User: One residue at this site catches my eye: a glutamate just ahead of a Leu-Tyr-Ile-Pro stretch. The target is the SH3b domain-containing protein from Phreatobacter, and the first template is an antibody Fv. What meets that glutamate?

Target sequence: MTRLPSHARRTALAAAVCALMGAASPAHAINAVCEVLPTSDGFAALRAGPSTDARLIARMKTGHSVHLRARNQGEVIRSGPWTQVIYWPNGELYIPSQPEFRTGQIGWVAQRLIGDCG

Starting Fv, VH and VL: VH: QVQLKESGPGLVAPSQSLSITCTVSGFSITKSVLSWIRQPPGKGLEWLGVIVGKIRVYYNSAFLSRLSISKDNSKSQVFLKMNSLQTDDTAIYYCVRQQGSGRGVWGAGTTVTVSS VL: DVLMTQTPLSLPVSLGDQASISCRSSQSLLLGDGNNYLEWYLQKPGQSPQLLIYKGSNRASGVPDRFSGSGSGTDFTLKINRVEAEDLGLYYCFQTLHLPWTFGGGTKLEIK

In silico complex, binder last:
Amino acid sequence: MTRLPSHARRTALAAAVCALMGAASPAHAINAVCEVLPTSDGFAALRAGPSTDARLIARMKTGHSVHLRARNQGEVIRSGPWTQVIYWPNGELYIPSQPEFRTGQIGWVAQRLIGDCG
Amino acid sequence: QVQLKESGPGLVAPSQSLSITCTVSGFSITKSVLSWIRQPPGKGLEWLGVIVGKIRVYYNSAFLSRLSISKDNSKSQVFLKMNSLQTDDTAIYYCVRQQGSGRGVWGAGTTVTVSS
Amino acid sequence: DVLMTQTPLSLPVSLGDQASISCRSSQSLLLGDGNNYLEWYLQKPGQSPQLLIYKGSNRASGVPDRFSGSGSGTDFTLKINRVEAEDLGLYYCFQTLHLPWTFGGGTKLEIK
Repeated sequence: MTRLPSHARRTALAAAVCALMGAASPAHAINAVCEVLPTSDGFAALRAGPSTDARLIARMKTGHSVHLRARNQGEVIRSGPWTQVIYWPNGELYIPSQPEFRTGQIGWVAQRLIGDCG
Repeated sequence: QVQLKESGPGLVAPSQSLSITCTVSGFSITKSVLSWIRQPPGKGLEWLGVIVGKIRVYYNSAFLSRLSISKDNSKSQVFLKMNSLQTDDTAIYYCVRQQGSGRGVWGAGTTVTVSS
Repeated sequence: DVLMTQTPLSLPVSLGDQASISCRSSQSLLLGDGNNYLEWYLQKPGQSPQLLIYKGSNRASGVPDRFSGSGSGTDFTLKINRVEAEDLGLYYCFQTLHLPWTFGGGTKLEIK
């Protein structure tokens, strides 16, 4: 069960903060499909957090597809130079209509290691 | 920039086959989700089918027996073939790029008239 | 197949009015990721459909803020504050969760 902040004060502050924060995100970036770019090792690390020290989830081979993960309001989930993606083993691409979509691994990748988004 | 351009025959006789080519630029079709959608004159939109990623195709069941969607990655082209055309297949035919979440960018469409 | 029911079929307005269009689906469009896979399109006369709203409530790039989408699951609403002449045309909802993907029947927004 989700906890809500106290109604009078937090509602006013949340409304102001949401208005300021909501102006920046490009809507076309949500749910974009990108490609793992060439690296010297042939892969990009998928990590449990937005840090090179975070646990390695998968080694994503060059050319594999990743799906940019976004919040419900469409903002791509980022932390500094890191973006959150969904990755399927062997670089498969699934759409929400397919049950395999739910088997995707959610993690963080250095933004410079993915591109050719569309 | 993302662009999609449909190219079709214009006028087709009944019982013949329709072939439409969608030529794309500004994105890779191998990691894209592309739909064919049509609109008969004065009527609503009808989703025909989708090609997902490498080779997976899903069709609207009303068209399944006479519809084929394919692509040529080297030419950045997606194809629609429809057999056994009748006059009620007269429509504007669109190709539409969708992300896996359905955010569509539409071509301008190509009009196909089925008439003797 | 998921049935998408739009109401009304025709919506006559005066310029400056608020307009509201309903779309109801026969199955939930909410996935476990918290997203509703529901889009709204406007087709102006002689043009291709253009995206207004995606994932139920997100405005597409370049869409004026007088357009808003709301709802979740099976019931969705497109609202237009202060209708302008450029807003007239055919509105469609479209679901992309369940194959085959399906459109609503359309709503014509027109001047009284």

Model: VH Arg56, in CDR-H2. It forms a salt bridge with target Glu92, and its side chain hydrogen-bonds to the backbone of Leu93 and lies against Tyr94. Elsewhere, VH Lys31 pairs with target Asp116, while VL Leu31 and Tyr37 cover Pro96. Numbering runs sequentially along each chain. All the structures and binding effects discussed here are outputs of a structure prediction model, not laboratory measurements.

User: Take VH Tyr58His/VL Trp101Glu, in CDR-H2 and CDR-L3. Does this mutant bind more strongly than the template?

Model: Yes, stronger binding is predicted, and both mutations enter the template. His58 keeps Tyr58's hydrogen bond to target Gln98 and still touches it. Trp101 lies against Ile95 and hydrogen-bonds to Ser97; Glu101 keeps the Ser97 bond but gives up Ile95. The pose also shifts, bringing VL Leu31 onto target Arg102. The contacts don't show which mutation helps.

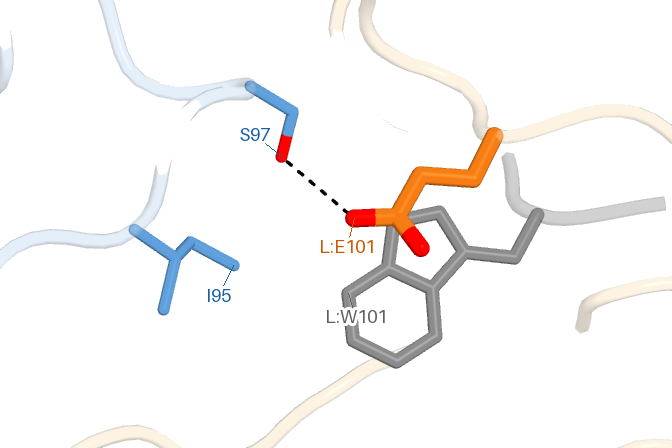
VL Trp101Glu beside target Ile95 and Ser97, with the old side chain gray, the new one orange and the target's residues blue. The close-ups each come from a single predicted structure, whose polar contacts are dashed; the text goes by what most predictions agree on, which may be fewer bonds.

User: Next is VH Gly100Phe, in the middle of CDR-H3. What does it do to affinity for the target?

Model: It raises it, by prediction, so Phe100 joins the template. Gly100 offers no side chain and only skims target Asn31 and Ala32. Phe100 reaches Ile30, Ala32, His67 and Leu68. As this is a single mutation, the gain is its own, and the likely reason is the added hydrophobic surface. The pose shifts too, and VL Asn58 loses its contact with Gln73.

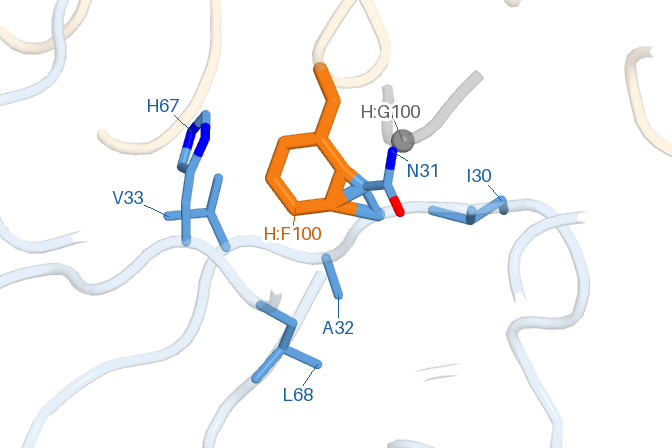
VH Gly100Phe with target Ile30, Asn31, Ala32, Val33, His67 and Leu68, the old binder laid onto the new pose.

User: Now VH Arg56Tyr/VL Glu101Thr, in CDR-H2 and CDR-L3. Pick the right word for its binding: stronger or weaker?

Model: Weaker, and by a large margin in the prediction; the template stays. Arg56 holds Glu92 by charge, and Glu101 hydrogen-bonds to Ser97. For the mutant, the model doesn't settle on a reliable pose, so there are no new contacts to compare. Tyrosine carries no positive charge for Glu92, which may contribute, but the two mutations can't be separated.

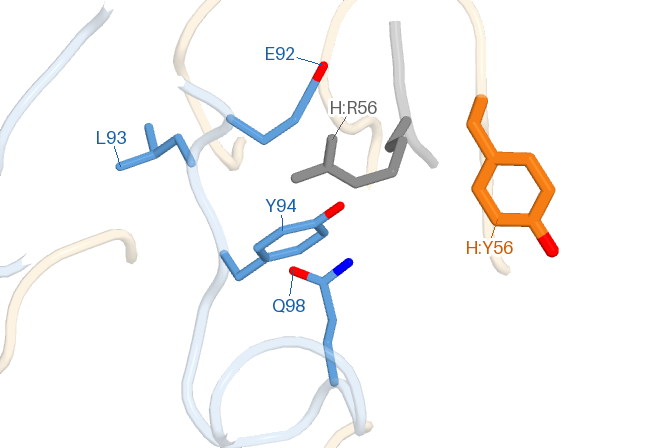
VH Arg56Tyr near target Glu92, Leu93, Tyr94 and Gln98, the mutant laid onto the earlier design's pose.

User: Claim: VH Arg56Gly/VL Ala60Ile, in CDR-H2 and CDR-L2, is a better binder than the template. Agree or disagree?

Model: Disagree; it is predicted to bind worse, and the template is kept. Gly56 loses the Glu92 salt bridge, the bond to Leu93's backbone and the contact with Tyr94. VL Ile60 finds no lasting contact, where Ala60 only grazed Gln73. VH Phe100 swings from Ile30 and Ala32 towards Tyr94, Pro96 and Phe101. Losing the charged side chain probably matters, though Ala60Ile could share the blame.

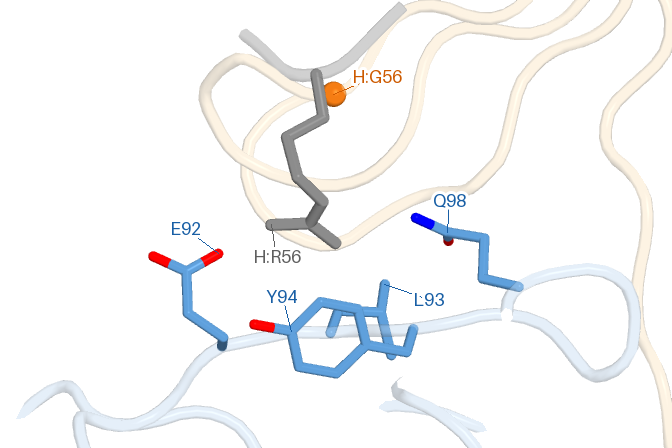
VH Arg56Gly near target Glu92, Leu93, Tyr94 and Gln98.

User: What about VL Glu101Leu alone, in CDR-L3? Does it bring stronger binding than the template?

Model: No, predicted binding weakens, and Glu101 stays. Glu101 hydrogen-bonds to target Ser97 and rests against it; Leu101 hardly reaches it. The likely reason is polarity: leucine's side chain can't hydrogen-bond. VH Phe100 also moves, leaving Ile30 and Ala32 for Ile95 and Pro96, but that doesn't rescue the mutant.

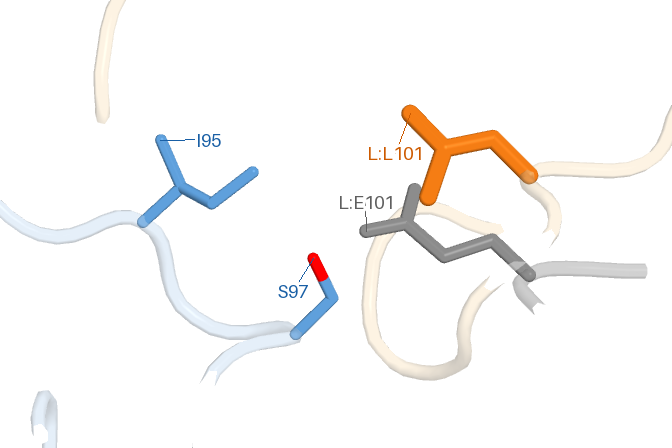
VL Glu101Leu beside target Ile95 and Ser97.

User: Staying in CDR-L3, tell me what VL Leu97Phe does to affinity for the target.

Model: It lowers it, and the predicted drop is large, so Leu97 remains. Leu97 sits against target Pro96; Phe97 turns up against Arg102 instead. The pose shifts, and VH Lys31 loses its salt bridge and hydrogen bond to Asp116. This is a single mutation, so the loss is its own. The larger ring probably doesn't fit where leucine does.

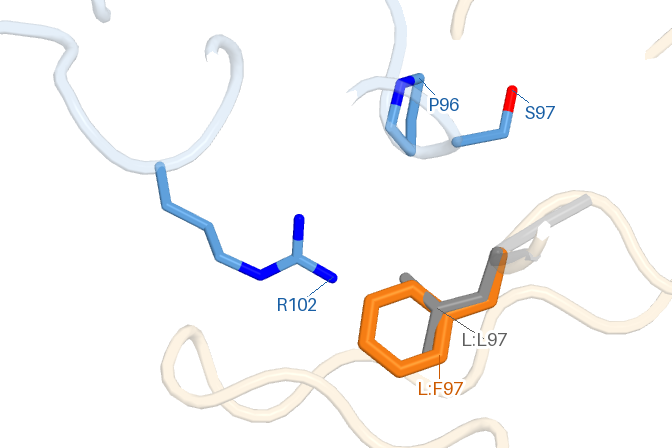
VL Leu97Phe with target Pro96, Ser97 and Arg102, the old binder laid onto the new pose.

User: VL Asn58His/VL Glu101Leu pairs CDR-L2 with CDR-L3. Is binding stronger or weaker?

Model: Weaker, far weaker by prediction; the template is unchanged. Asn58 only brushes target Asn72, while Glu101 has its bond to Ser97. No dependable pose emerges for the mutant, so His58's surroundings can't be read. Glu101Leu is already predicted to hurt by itself, but how much Asn58His adds is unclear.

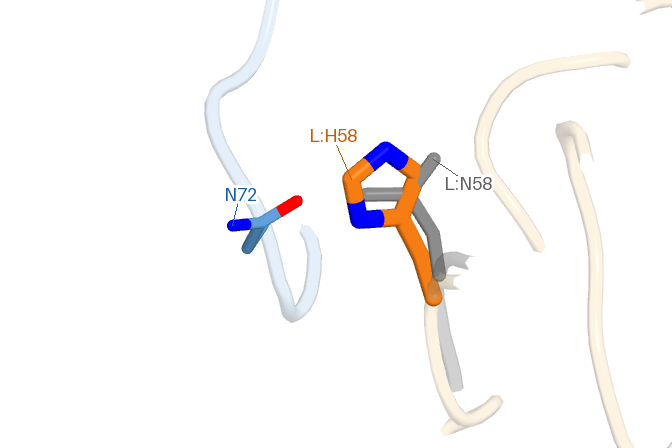
VL Asn58His near target Asn72, the mutant laid onto the earlier design's pose.

User: Claim: VH Lys31Arg/VH Arg103Asn, in CDR-H1 and CDR-H3, beats the template. Agree or disagree?

Model: Agree, it is predicted to bind better, and both mutations are carried forward. In the template, Lys31 bridges target Glu35 and Asp116. Arg31 keeps Glu35, gives up Asp116, and gains hydrogen bonds to Ser65 and to Gly63's backbone. Arg103 has no steady contact, whereas Asn103 touches Ala29 and Ile30 and its side chain bonds to Ile30's backbone. These new polar contacts plausibly explain the gain, but not how the two mutations share it.

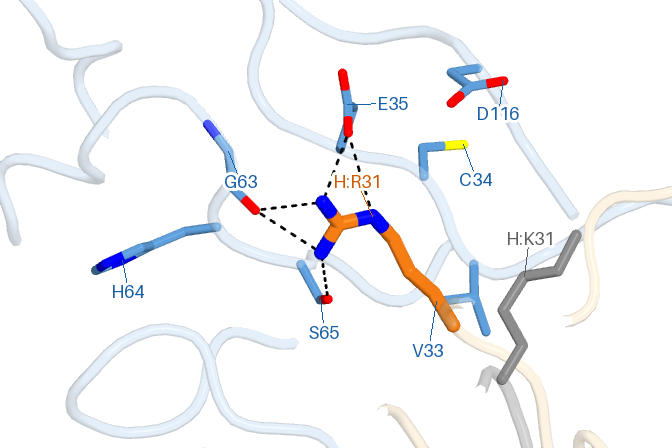
VH Lys31Arg with target Val33, Cys34, Glu35, Gly63, His64, Ser65 and Asp116.

User: VH Arg56Val/VH Arg97Trp changes CDR-H2 and CDR-H3. Does it give stronger binding than the template?

Model: No, weaker binding is predicted, and both arginines stay. Val56 has no steady contact, so the Glu92 salt bridge goes. Arg97's side chain hydrogen-bonds to target Asn31 and to Ile30's backbone; Trp97 only lies against Ala29. VH Arg31 regains Asp116 but drops Gly63 and Ser65. Two charged, hydrogen-bonding side chains give way to hydrophobic ones, a likely but shared cause.

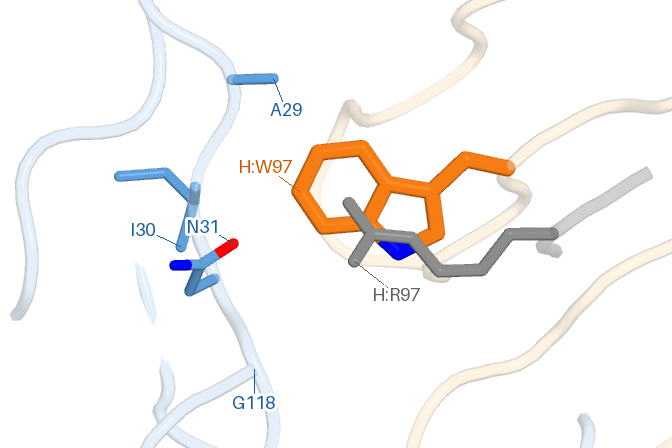
VH Arg97Trp near target Ala29, Ile30, Asn31 and Gly118.

User: And VH Phe100Gly/VH Ser101Thr, both in CDR-H3: what happens to affinity?

Model: It is left about unchanged, by prediction, so the template is kept. Phe100, which now rests against target Pro96, becomes a glycine with no steady contact. Ser101's hydrogen bond to Leu68's backbone is replaced by Thr101's contact with His67. VH Val50 picks up Ile95 and VL Ser61 picks up His28, which may offset the losses. Phe100 may therefore matter less here than when it first appeared, but Ser101Thr could be masking its value.

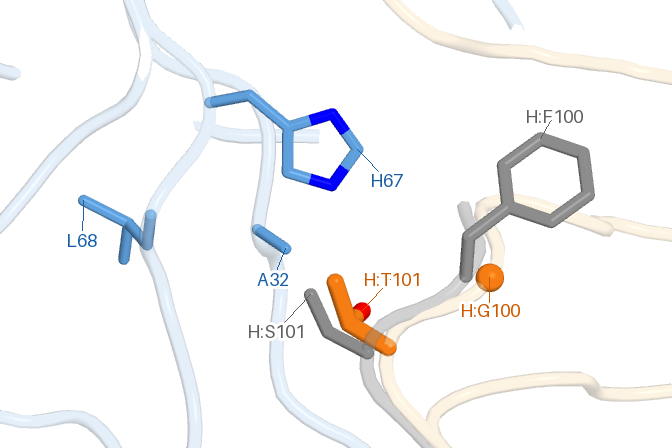
VH Phe100Gly/VH Ser101Thr with target Ala32, His67 and Leu68, the old binder laid onto the new pose.

User: Consider VH His58Asn/VH Gly102Ser, in CDR-H2 and CDR-H3. Stronger or weaker?

Model: Weaker, in the model's estimate, so His58 and Gly102 stay. Asn58 keeps the hydrogen bond to target Gln98 but not the close contact His58 makes alongside it. Ser102 only just reaches Ile30. The pose shifts, and VH Arg31 loses Ser65. Asparagine's smaller side chain may cover Gln98 less well, but Gly102Ser can't be ruled out as a cause.

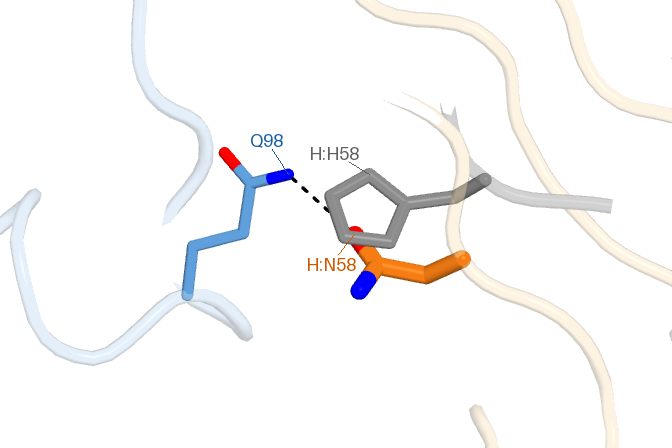
VH His58Asn beside target Gln98.

User: Claim: VH Val52Phe/VH Asn103Thr, in CDR-H2 and CDR-H3, is a better binder than the template. Agree?

Model: Disagree; it is predicted to be far worse, and the template stands. Val52 nestles against target Leu93 and Ile95, and Asn103 touches Ala29 and Ile30 while bonding to Ile30's backbone. The mutant yields no pose worth trusting, so its contacts are unknown. Phenylalanine is much bulkier than valine and may not fit, but the prediction doesn't isolate it.

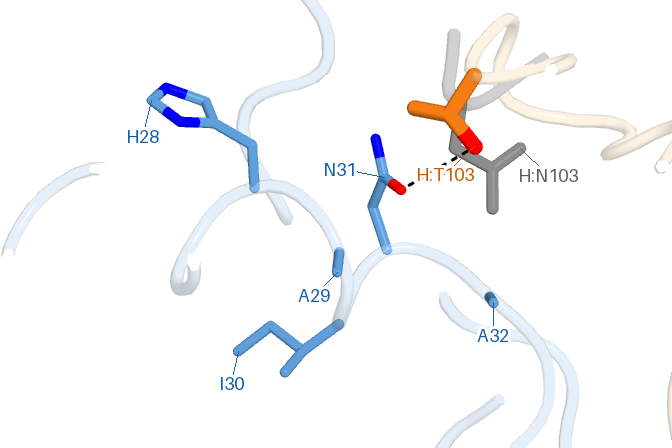
VH Asn103Thr near target His28, Ala29, Ile30, Asn31 and Ala32.

User: VH Val50Leu/VL Tyr54Asn touches CDR-H2 and the framework just before CDR-L2. Does it strengthen binding?

Model: No, predicted binding weakens, and neither mutation is kept. Leu50 gains contact with target Ile95, which Val50 merely grazes. Tyr54's side chain hydrogen-bonds to Arg71's backbone; Asn54 loses that and comes only loosely near target Asn31. The pose shifts, and VH Arg31 trades Gly63 for Asp116. Asparagine's shorter reach is a plausible cause, though not a proven one.

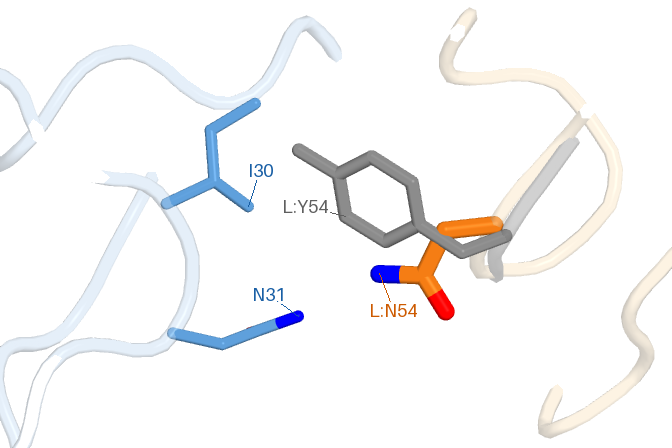
VL Tyr54Asn near target Ile30 and Asn31, the old binder laid onto the new pose.

User: What does VH Gly26Leu/VL Leu31Tyr, in CDR-H1 and CDR-L1, do to affinity?

Model: It lowers it greatly, by prediction, so the template is retained. Gly26's backbone hydrogen-bonds to target Asn31; Leu26 has no steady contact. VL Tyr31 keeps Leu31's contacts with Phe101 and Arg102 and adds a bond to Arg102's backbone. The pose shifts, though, and VH Arg56 loses its bond to Leu93. With Tyr31's own contacts intact, Gly26Leu is the likelier culprit, but this remains an inference.

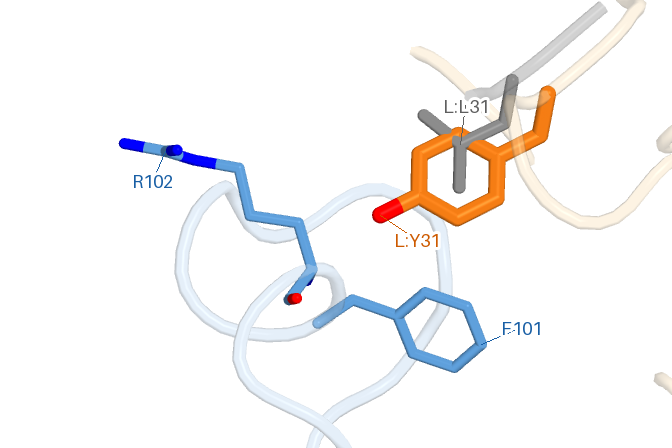
VL Leu31Tyr beside target Phe101 and Arg102.

User: VH Gly104Ser/VL Leu99Phe pairs the end of CDR-H3 with CDR-L3. Stronger or weaker?

Model: Stronger, the model predicts, and both mutations enter the template. The contacts don't explain it well: neither Gly104 nor Ser104 holds the target steadily, and Phe99 meets Ser97 less closely than Leu99 does. The one gain is VH Phe100 reaching target Ile86. Any benefit may be indirect.

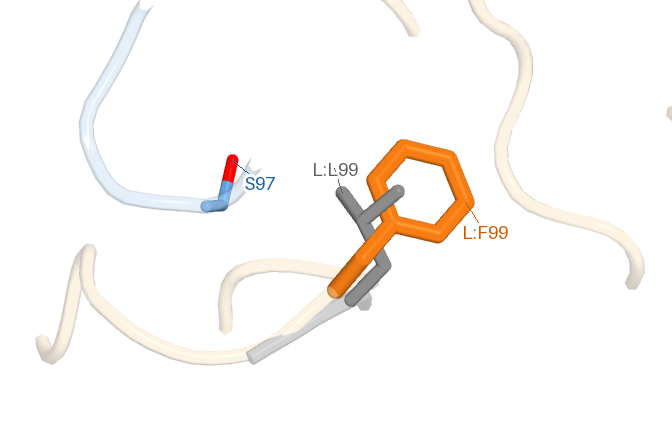
VL Leu99Phe beside target Ser97.

User: Claim: VH Ser28Leu/VH Arg56Phe, in CDR-H1 and CDR-H2, improves on the template. Agree or disagree?

Model: Disagree; much worse binding is predicted, and the template holds. Ser28 sits against target Asp116 and shares a backbone hydrogen bond with Cys117; Leu28 shifts both contacts to Gly118. Phe56 leaves Glu92 for Gln98, and VH His58 loses its bond to Gln98. An uncharged ring can't replace arginine's salt bridge, a probable factor alongside Ser28Leu.

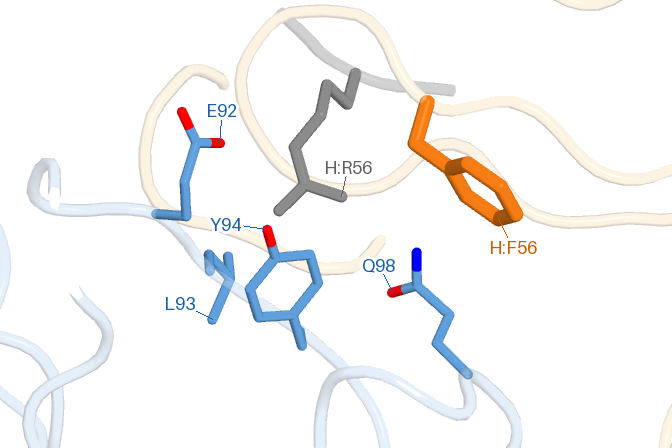
VH Arg56Phe near target Glu92, Leu93, Tyr94 and Gln98.

User: Which design is best overall, then?

Model: The current template, predicted to bind far better than the starting Fv. It carries VH Lys31Arg, Tyr58His, Gly100Phe, Arg103Asn and Gly104Ser, with VL Leu99Phe and Trp101Glu.

Final Fv, VH and VL: VH: QVQLKESGPGLVAPSQSLSITCTVSGFSITRSVLSWIRQPPGKGLEWLGVIVGKIRVHYNSAFLSRLSISKDNSKSQVFLKMNSLQTDDTAIYYCVRQQFSGNSVWGAGTTVTVSS VL: DVLMTQTPLSLPVSLGDQASISCRSSQSLLLGDGNNYLEWYLQKPGQSPQLLIYKGSNRASGVPDRFSGSGSGTDFTLKINRVEAEDLGLYYCFQTLHFPETFGGGTKLEIK

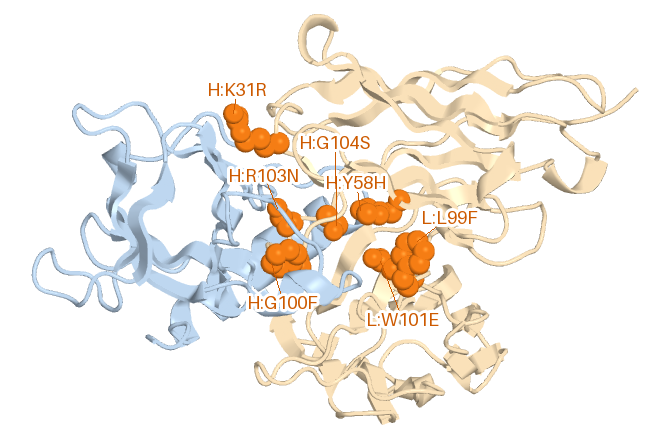
The whole final complex, with the target pale blue, the binder pale orange and the side chains that differ from the start as orange spheres.

User: So what does this target want from a binder?

Model: The predictions favor positive charge opposite its acids. VH Arg56 answers Glu92, and Tyr, Gly, Val and Phe there are all predicted to do worse, though each came with a second mutation. At VH 31, a basic residue faces Glu35 and Asp116; arginine arrived in a better mutant, together with Asn103.

In CDR-L3, they favor a compact leucine at VL 97 against Pro96, not phenylalanine, and glutamate at VL 101 bonding to Ser97, not leucine. Both comparisons come from single mutations.

In CDR-H3, Arg97 and Asn103 supply hydrogen bonds around Ile30, so polar side chains look suited there. Phe100 helps when first added, but its later removal alongside Ser101Thr costs nothing clear. In CDR-H2, Val52 suits the Leu93 and Ile95 surface, and His58 both bonds to and covers Gln98.

The predictions also advise caution with VH Gly26, VH Ser28 and VL Tyr54: mutants changing them lose ground, though always with a partner mutation. Above all, avoid trading a charged or hydrogen-bonding side chain for a hydrophobic one that leaves its polar partner unanswered.